A small binder for the class V chitinase of Quercus suber has to cover the nonpolar side chains of a strand and a neighbouring helix while accommodating the lysines, arginines and aspartates around them. The starting design, a 77-residue minibinder, pairs its first strand with the target's strand and lays its sheet and helix over the adjoining surface.

Target sequence: MENNLDWITVMAFDIGAPTWKPNLTEAPAALYNPFSEVSGDSEISSWIRAGFPARKIVFGLPYYGYAWKLKDANNHGFLAPANGADITADGALGYTHIRNRIIGQGGAITAFNYTFASDYCYNGTTWVGYDDVKSILAKILYAKGKGLLGYFTWRVGLDDNWTLSKTV

Starting design: MEAKILRSIKTKDGEMELLLLEFEENGETRYALALREKDGSPNAFVEDESYDFILSEYREAIEFLAEQGVVDPNSDQ

Predicted complex (target, then binder):
């Protein structure tokens, strides 16, 4: 029997991906989506509406994204026409790959959409929806505003145990 | 993991602090942005080998948070 003191992690990512939705770019972990019934907000709100205490919910934040191939390089927003996954077979890319190879070496342009509270980047016909500083901060502020237990980030290669010192 | 705090800014309500950290990984100096709740352990959410890159991200984070009314951008330490 489950103890009422247990907590859950809501993993509201992989909502949009090129294997499921090959024909339009999407925010894979959109906090808000006025064009869909599924978003981070809708998932969190459904748990709370069902009577689960907000203070027992942890908001899971992704450390990866998905690449779509655009039909038209000049049409590179959210919900832009696309032709399935780019770069990898399912489009999945880790954050460090996106940051270092797509944006850094590749020169992709980064952008943030305030309606979805979601980061993306693009170069030519390559379009990547992912999480970065602004979308992560938006989700953290959301978690605090809802009184959630906390948030969880999927970090590659880093431990959570920091010992900090200050520069004087 | 040991890290130095190079920059920080507290939210207006005093509940959170955005940190720019310097740390060592595999003999390389690296930098991160992290958030910590009031005197809690920080949770890093972006990191890179370039200080200038992380500093630019830190400044963009402050601008974003200030737009949301969460920080006073002049209180950066």
């Amino acid at each position: 029997m489950e103890n009422n003191l247990d907590w859950i992690t809501v993993m509201a990512f992989d909502i949009g991906a090129p294997t499921w939705k090959p024909n339009l770019t999407e925010a894979p972990a959109a906090l808000y989506n006025p064009f869909s019934e599924v978003s981070g907000d809708s998932e969190i709100s459904s748990w709370i509406r069902a009577g689960f205490p907000a203070r027992k919910i942890v908001f899971g934040l992704p450390y990866y994204g998905y690449a779509w191939k655009l039909k038209d390089a000049n049409n590179h927003g959210f919900l832009a026409p696309a032709n399935g996954a780019d770069i990898t077979a399912d489009g999945a890319l880790g954050y460090t790959h996106i940051r270092n190879r797509i944006i850094g070496q590749g020169g992709a342009i980064t952008a943030f959409n305030y309606t979805f509270a979601s980061d993306y980047c693009y170069n030519g016909t390559t379009w990547v929806g992912y999480d970065d500083v602004k979308s992560i901060l938006a989700k953290i502020l959301y978690a605090k505003g809802k009184g959630l237990l906390g948030y969880f980030t999927w970090r590659v290669g880093l431990d959570d145990n920091w010992t900090l010192s200050k520069t004087v | 993991m040991e890290a130095k705090i190079l920059r920080s800014i507290k939210t207006k309500d005093g509940e959170m602090e955005l940190l720019l950290l310097e740390f060592e990984e595999n003999g390389e100096t690296r930098y991160a942005l992290a958030l910590r709740e009031k005197d809690g352990s920080p949770n890093a959410f972006v990191e890179d080998e370039s200080y200038d890159f992380i500093l630019s991200e830190y400044r963009e984070a402050i601008e974003f948070l200030a737009e949301q009314g969460v920080v006073d951008p002049n209180s950066d330490q």

All structures and binding effects here are computed, not measured, and may be mistaken. Replacements are always in the binder, and each round builds on the working design, the best so far.

Round 1 evaluates Met1Gln + Asp48Ser + Phe64Asp, and the result is a far looser predicted binder, with no reliable pose. Before replacement, binder Met1 rests on target Leu158 and Trp162, and Asp48 only grazes target Asn100. Phe64, on the binder helix, nestles among target Phe112, Tyr114, Lys134, Leu137 and Ala138. A carboxylate in that largely nonpolar pocket is the likeliest problem.

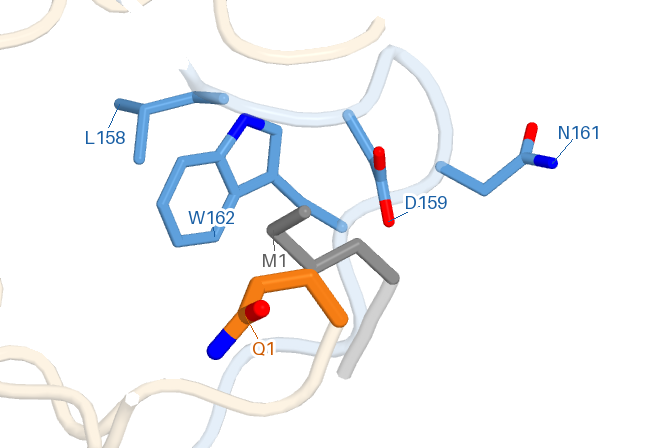
Met1Gln near target Leu158, Asn161 and Trp162, with the old side chain gray, the new one orange and target residues blue. The close-ups each come from a single predicted structure, whose polar contacts are dashed; the description keeps to bonds found in a majority of the models.

In round 2, Phe64Gln + Glu67Val is predicted to be far worse than the working design. No credible complex emerges. Glutamine offers the pocket a polar amide in place of a ring, and valine cannot make binder Glu67's hydrogen bond to target Tyr114.

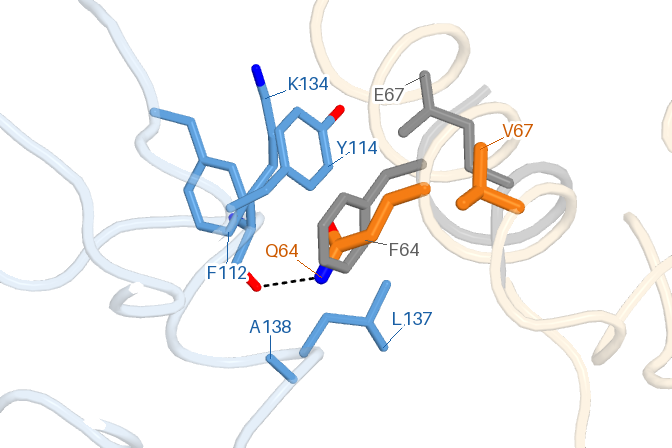
Phe64Gln + Glu67Val beside target Phe112, Tyr114 and Leu137.

For Ile5Arg + Phe64Ala, round 3 predicts a large decrease in binding. The pose is again uncertain. Alanine would leave the pocket mostly empty, while arginine puts a charge where binder Ile5 lies against target Leu164, Ser165 and Lys166.

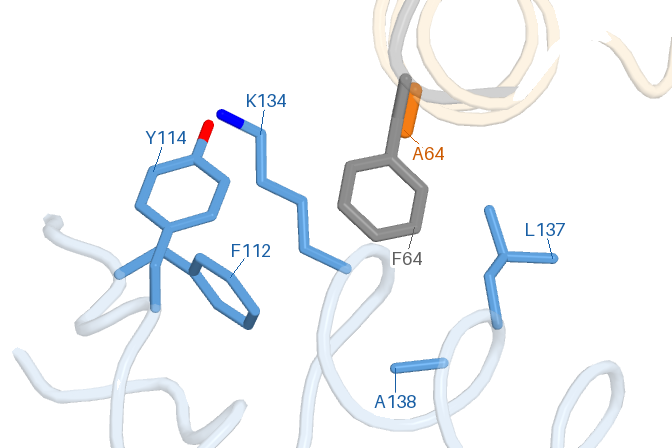
Phe64Ala with target Phe112, Tyr114, Leu137 and Ala138.

Checked computationally in round 4, Phe23Leu + Arg36Tyr looks like a downgrade. In the binder's second strand, Leu23 keeps target Leu158 but loses Trp162, and nearby Leu21 loses Trp162 and Leu164. Tyr36 gives up only a faint contact with target Leu164, so thinner cover over the tryptophan is the more plausible cause.

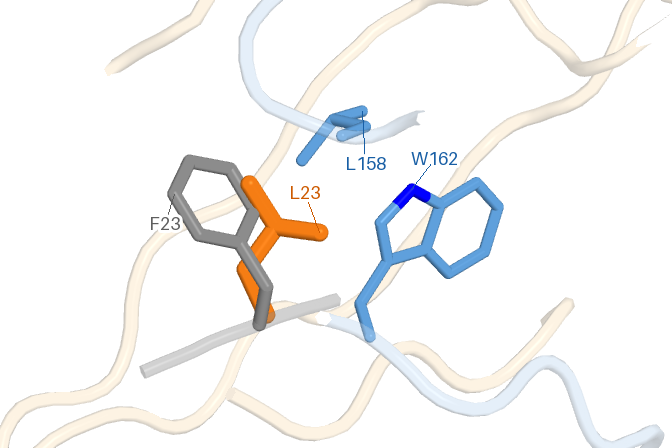
Phe23Leu next to target Leu158 and Trp162.

Round 5 tests Pro42Glu + Ala61Leu + Leu65Met, giving a much weaker predicted binder that cannot be placed with confidence. The binder's loop residue Pro42 sits on target Trp162 and Leu164, poor company for a charge. On the helix, a larger residue 61 might crowd target Val133 and Leu137, and methionine might fit Leu137 and Leu141 less well than Leu65 does.

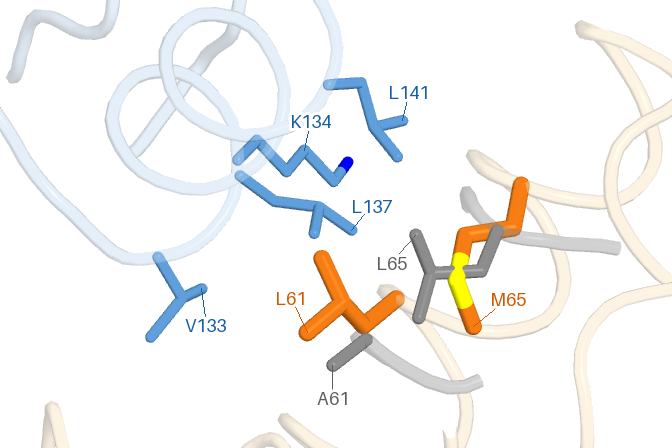
Ala61Leu + Leu65Met facing target Val133, Leu137 and Leu141.

Against the working design, round 6's Glu67Ile + Gln77Arg is predicted to be about equivalent and is not kept. The hydrogen bond to target Tyr114 dwindles to a light touch, and the binder's terminal residue only brushes target Lys166 either way. That hydrogen bond appears dispensable.

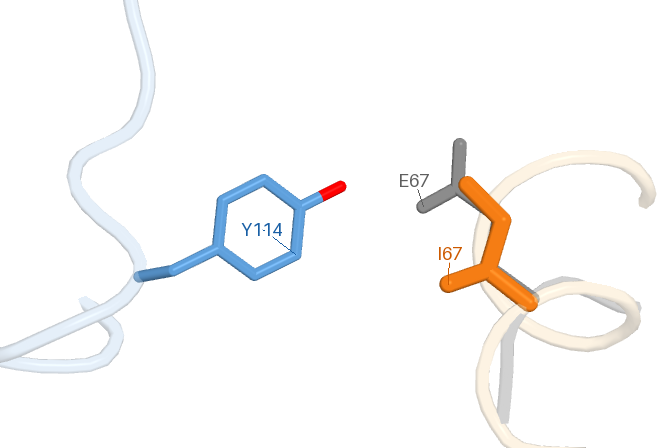
Glu67Ile beside target Tyr114.

In round 7, the predicted change for Ala3Gly + Phe64Met is a steep drop in binding. Binder Gly3 preserves the strand pairing but no longer covers target Trp162, and binder Ala44 loses that contact too. Met64 reaches the same target residues as phenylalanine, though a flexible chain may fill the space less well.

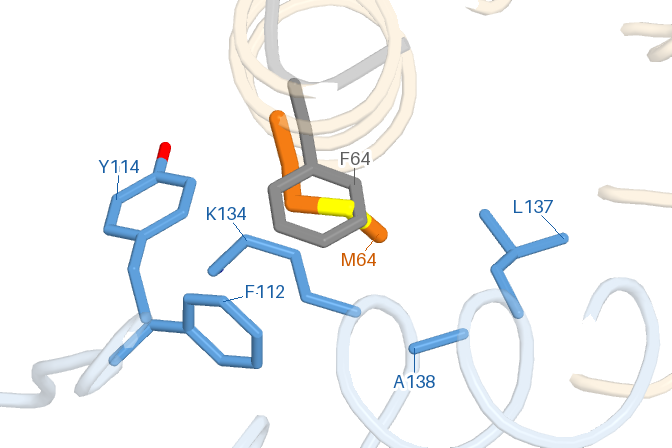
Phe64Met among target Phe112, Tyr114, Lys134 and Leu137.

Modelled in round 8, Glu60Asp + Phe64Lys looks like a severe downgrade, without a dependable pose. Binder Glu60 has no lasting target contact to lose, so suspicion falls on placing a positive charge in the pocket, beside target Lys134.

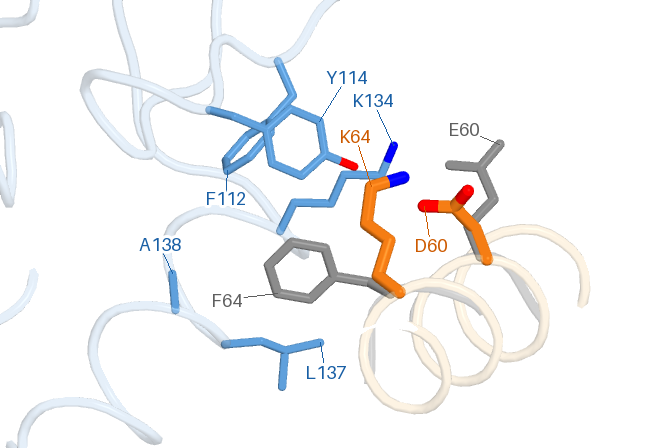
Glu60Asp + Phe64Lys laid onto the earlier design's pose, near target Phe112, Lys134 and Leu137.

Round 9 evaluates Glu60Lys + Leu65Gln, and the binder is predicted to hold far more loosely. Its position is unresolved. Glutamine would put a polar group against target Leu137 and Leu141, and binder Lys60 could repel target Lys134.

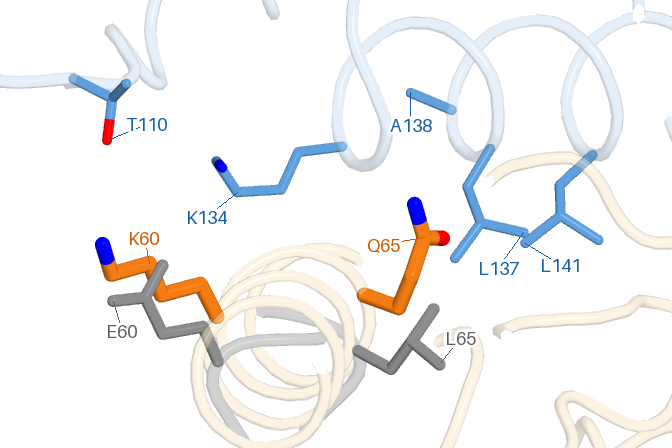
Glu60Lys + Leu65Gln near target Lys134, Leu137 and Leu141.

Lys4Arg + Glu37Ile + Glu67Leu, in round 10, compares far worse in prediction. Binder Arg4 settles against target Thr167, and Leu67 only skims target Tyr114. Ile37, in the binder's third strand, trades a salt bridge with target Lys144 for contact with Tyr151. Since round 6 tolerates a similar replacement at 67, that bridge is the stronger suspect, although binder Asp13 takes over pairing with the lysine.

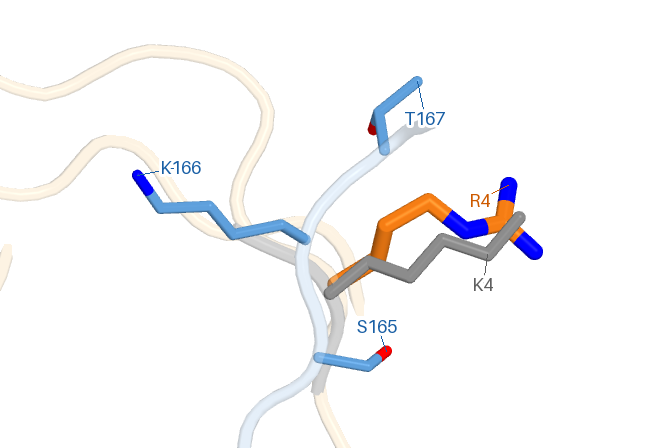
Lys4Arg alongside target Ser165, Lys166 and Thr167.

Round 11 predicts a decrease in binding for Leu35Met + Phe64Met. Binder Met35 retains leucine's contacts with target Leu137 and Ile140, but Met64 falls short of target Tyr114 and Ala138. A new salt bridge from binder Glu60 to target Lys134 apparently does not make up for the poorer filling.

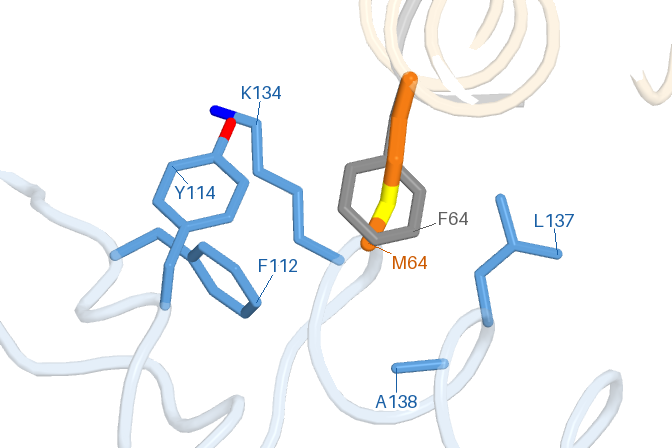
Phe64Met with target Phe112, Tyr114, Leu137 and Ala138.

Checked computationally in round 12, Lys4His + Glu60Gln looks like an upgrade and becomes the working design. Where lysine only grazes the target strand, binder His4 hydrogen-bonds to target Ser165. Gln60 begins to touch target Val133 and Lys134. The new bond may secure the strand pairing, but the two effects cannot be separated.

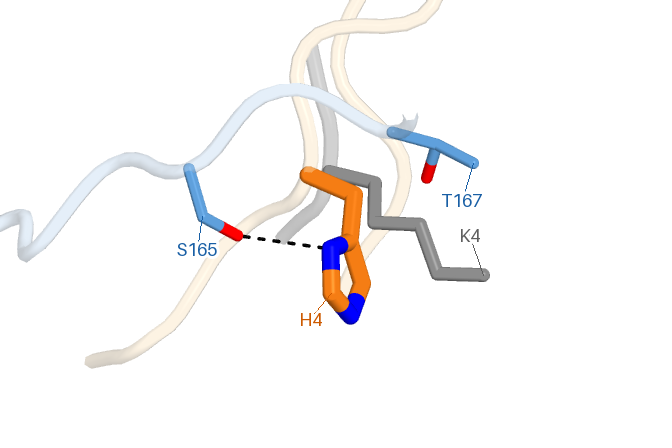
Lys4His beside target Ser165 and Thr167.

Round 13 tests Phe45Val + Phe64Trp + Glu67Tyr, yielding a far looser predicted binder with no trustworthy pose. Phe45, in the binder's fourth strand, covers target Ile136, Leu137 and Ile140, which valine would struggle to span. Tryptophan may also be too large for the pocket, especially with tyrosine replacing the glutamate that bonds to target Tyr114.

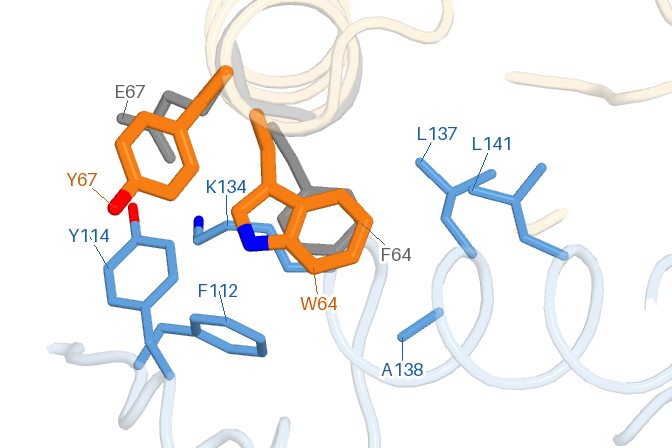
Phe64Trp + Glu67Tyr near target Phe112, Tyr114 and Leu141.

In round 14, Ala44Ser + Phe53Trp + Glu57Phe is predicted to match the working design, which stays. Binder Ser44, like alanine, only brushes target Trp162. Trp53 keeps target Arg99 and adds Gly104, while Phe57 keeps target Val133 and removes a like charge near Asp132. The contacts do not explain why these apparent gains bring no benefit.

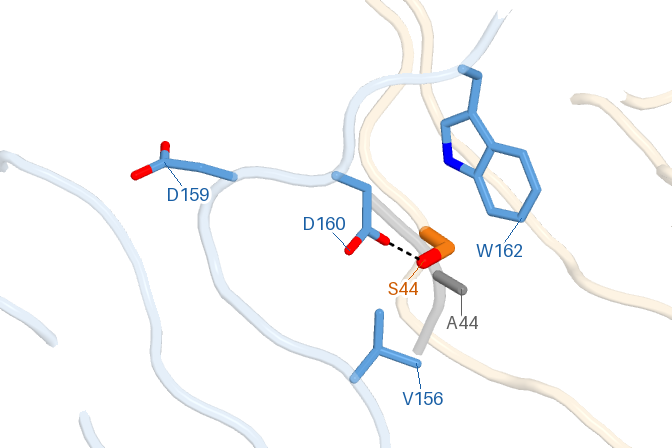
Ala44Ser near target Val156, Asp159 and Trp162.

For Asp48Leu + Glu57Gln + Phe64Tyr, round 15 predicts an increase in binding, and all three are carried forward. Binder Leu48 exchanges a salt bridge with target Arg99 for packing against it. Gln57 removes the repulsion with target Asp132 and hydrogen-bonds to both Asp132 and Arg99. Tyr64 keeps a ring in the pocket, though it loses target Tyr114. Binder Glu47 and Glu49 also gain hydrogen bonds to target Trp154 and Asn100, respectively. The richer polar network is a plausible cause, but no replacement is isolated.

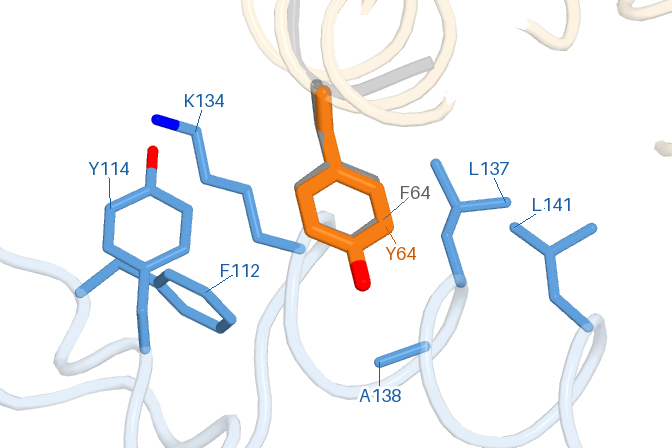
Phe64Tyr among target Phe112, Tyr114, Lys134 and Leu137.

Modelled in round 16, Met16Arg + Pro42Val looks like a major downgrade. Binder Met16 lies along target Lys144, whereas arginine hardly reaches it, perhaps through charge repulsion. Val42 still contacts target Trp162 and Leu164, but losing proline may loosen the loop. Binder Glu47's bond to target Trp154 also disappears.

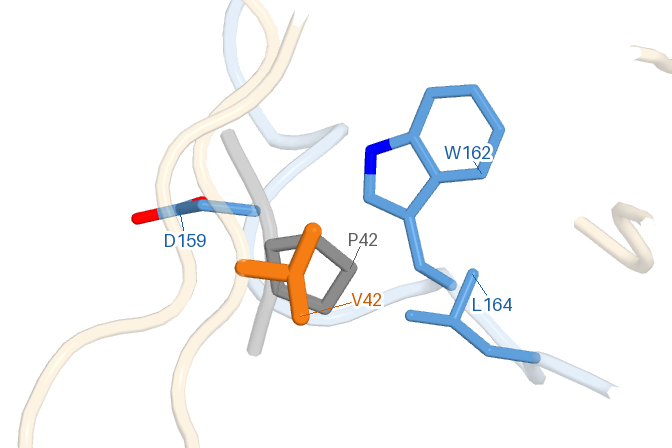
Pro42Val against target Trp162 and Leu164.

Round 17 evaluates Phe53Gln + Tyr64Phe + Leu65Val, and the result is a looser predicted binder. Phe64 regains target Tyr114, but the shorter Val65 scarcely reaches target Leu137 and Leu141, and Gln53 pulls back from target Gly104. The bonds to target Trp154 and Asn100 also lapse, so the loss cannot be assigned to the missing tyrosine hydroxyl.

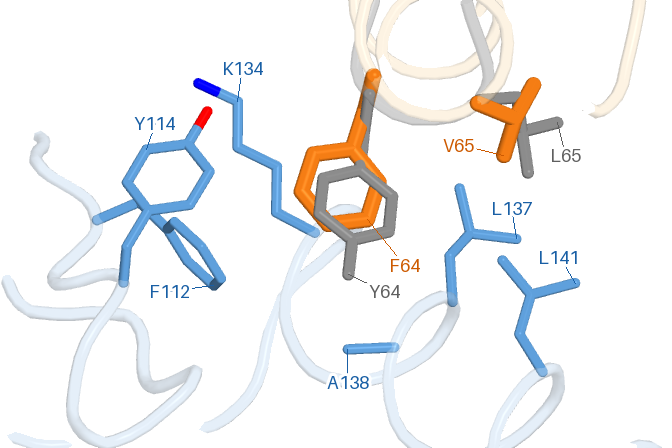
Tyr64Phe + Leu65Val with target Phe112, Tyr114, Leu137 and Leu141.

The best design overall comes from round 15 and carries Lys4His + Asp48Leu + Glu57Gln + Glu60Gln + Phe64Tyr. It has a confidently modelled interface and is predicted to bind far better than the start.

Final design: MEAHILRSIKTKDGEMELLLLEFEENGETRYALALREKDGSPNAFVELESYDFILSQYRQAIEYLAEQGVVDPNSDQ

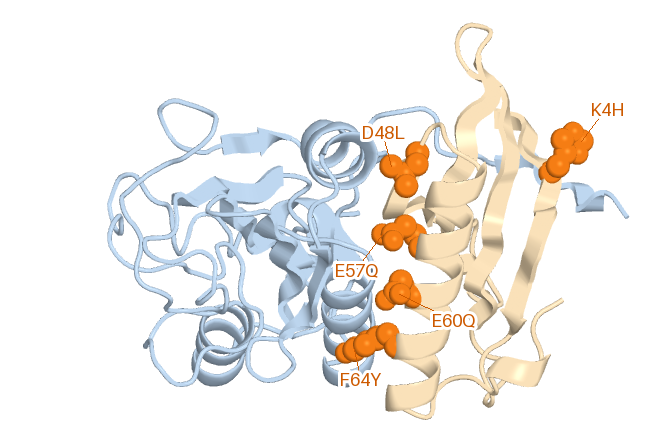
The final complex, with the target pale blue, the binder pale orange and side chains that differ from the start as orange spheres.

The predictions favor a binder that covers two nonpolar patches, though every round combines replacements and single-position preferences remain inferences. On the target helix around Leu137, they favor tyrosine or phenylalanine at binder 64, leucine at 65 and phenylalanine at 45. Around target Trp162 and Leu164, they favor strand pairing backed by binder Ala3, Ile5, Leu21, Phe23 and Pro42.

At the margins, the favored binder has a hydrogen-bonding histidine at 4, neutral glutamines at 57 and 60, leucine at 48 against target Arg99, and Glu37 and Met16 beside target Lys144. Binder 67 can forgo its hydrogen bond. The predictions argue against small, charged or flexible side chains at 64, shorter or polar ones at 65, less cover over target Trp162, and positive charges facing the target's lysines.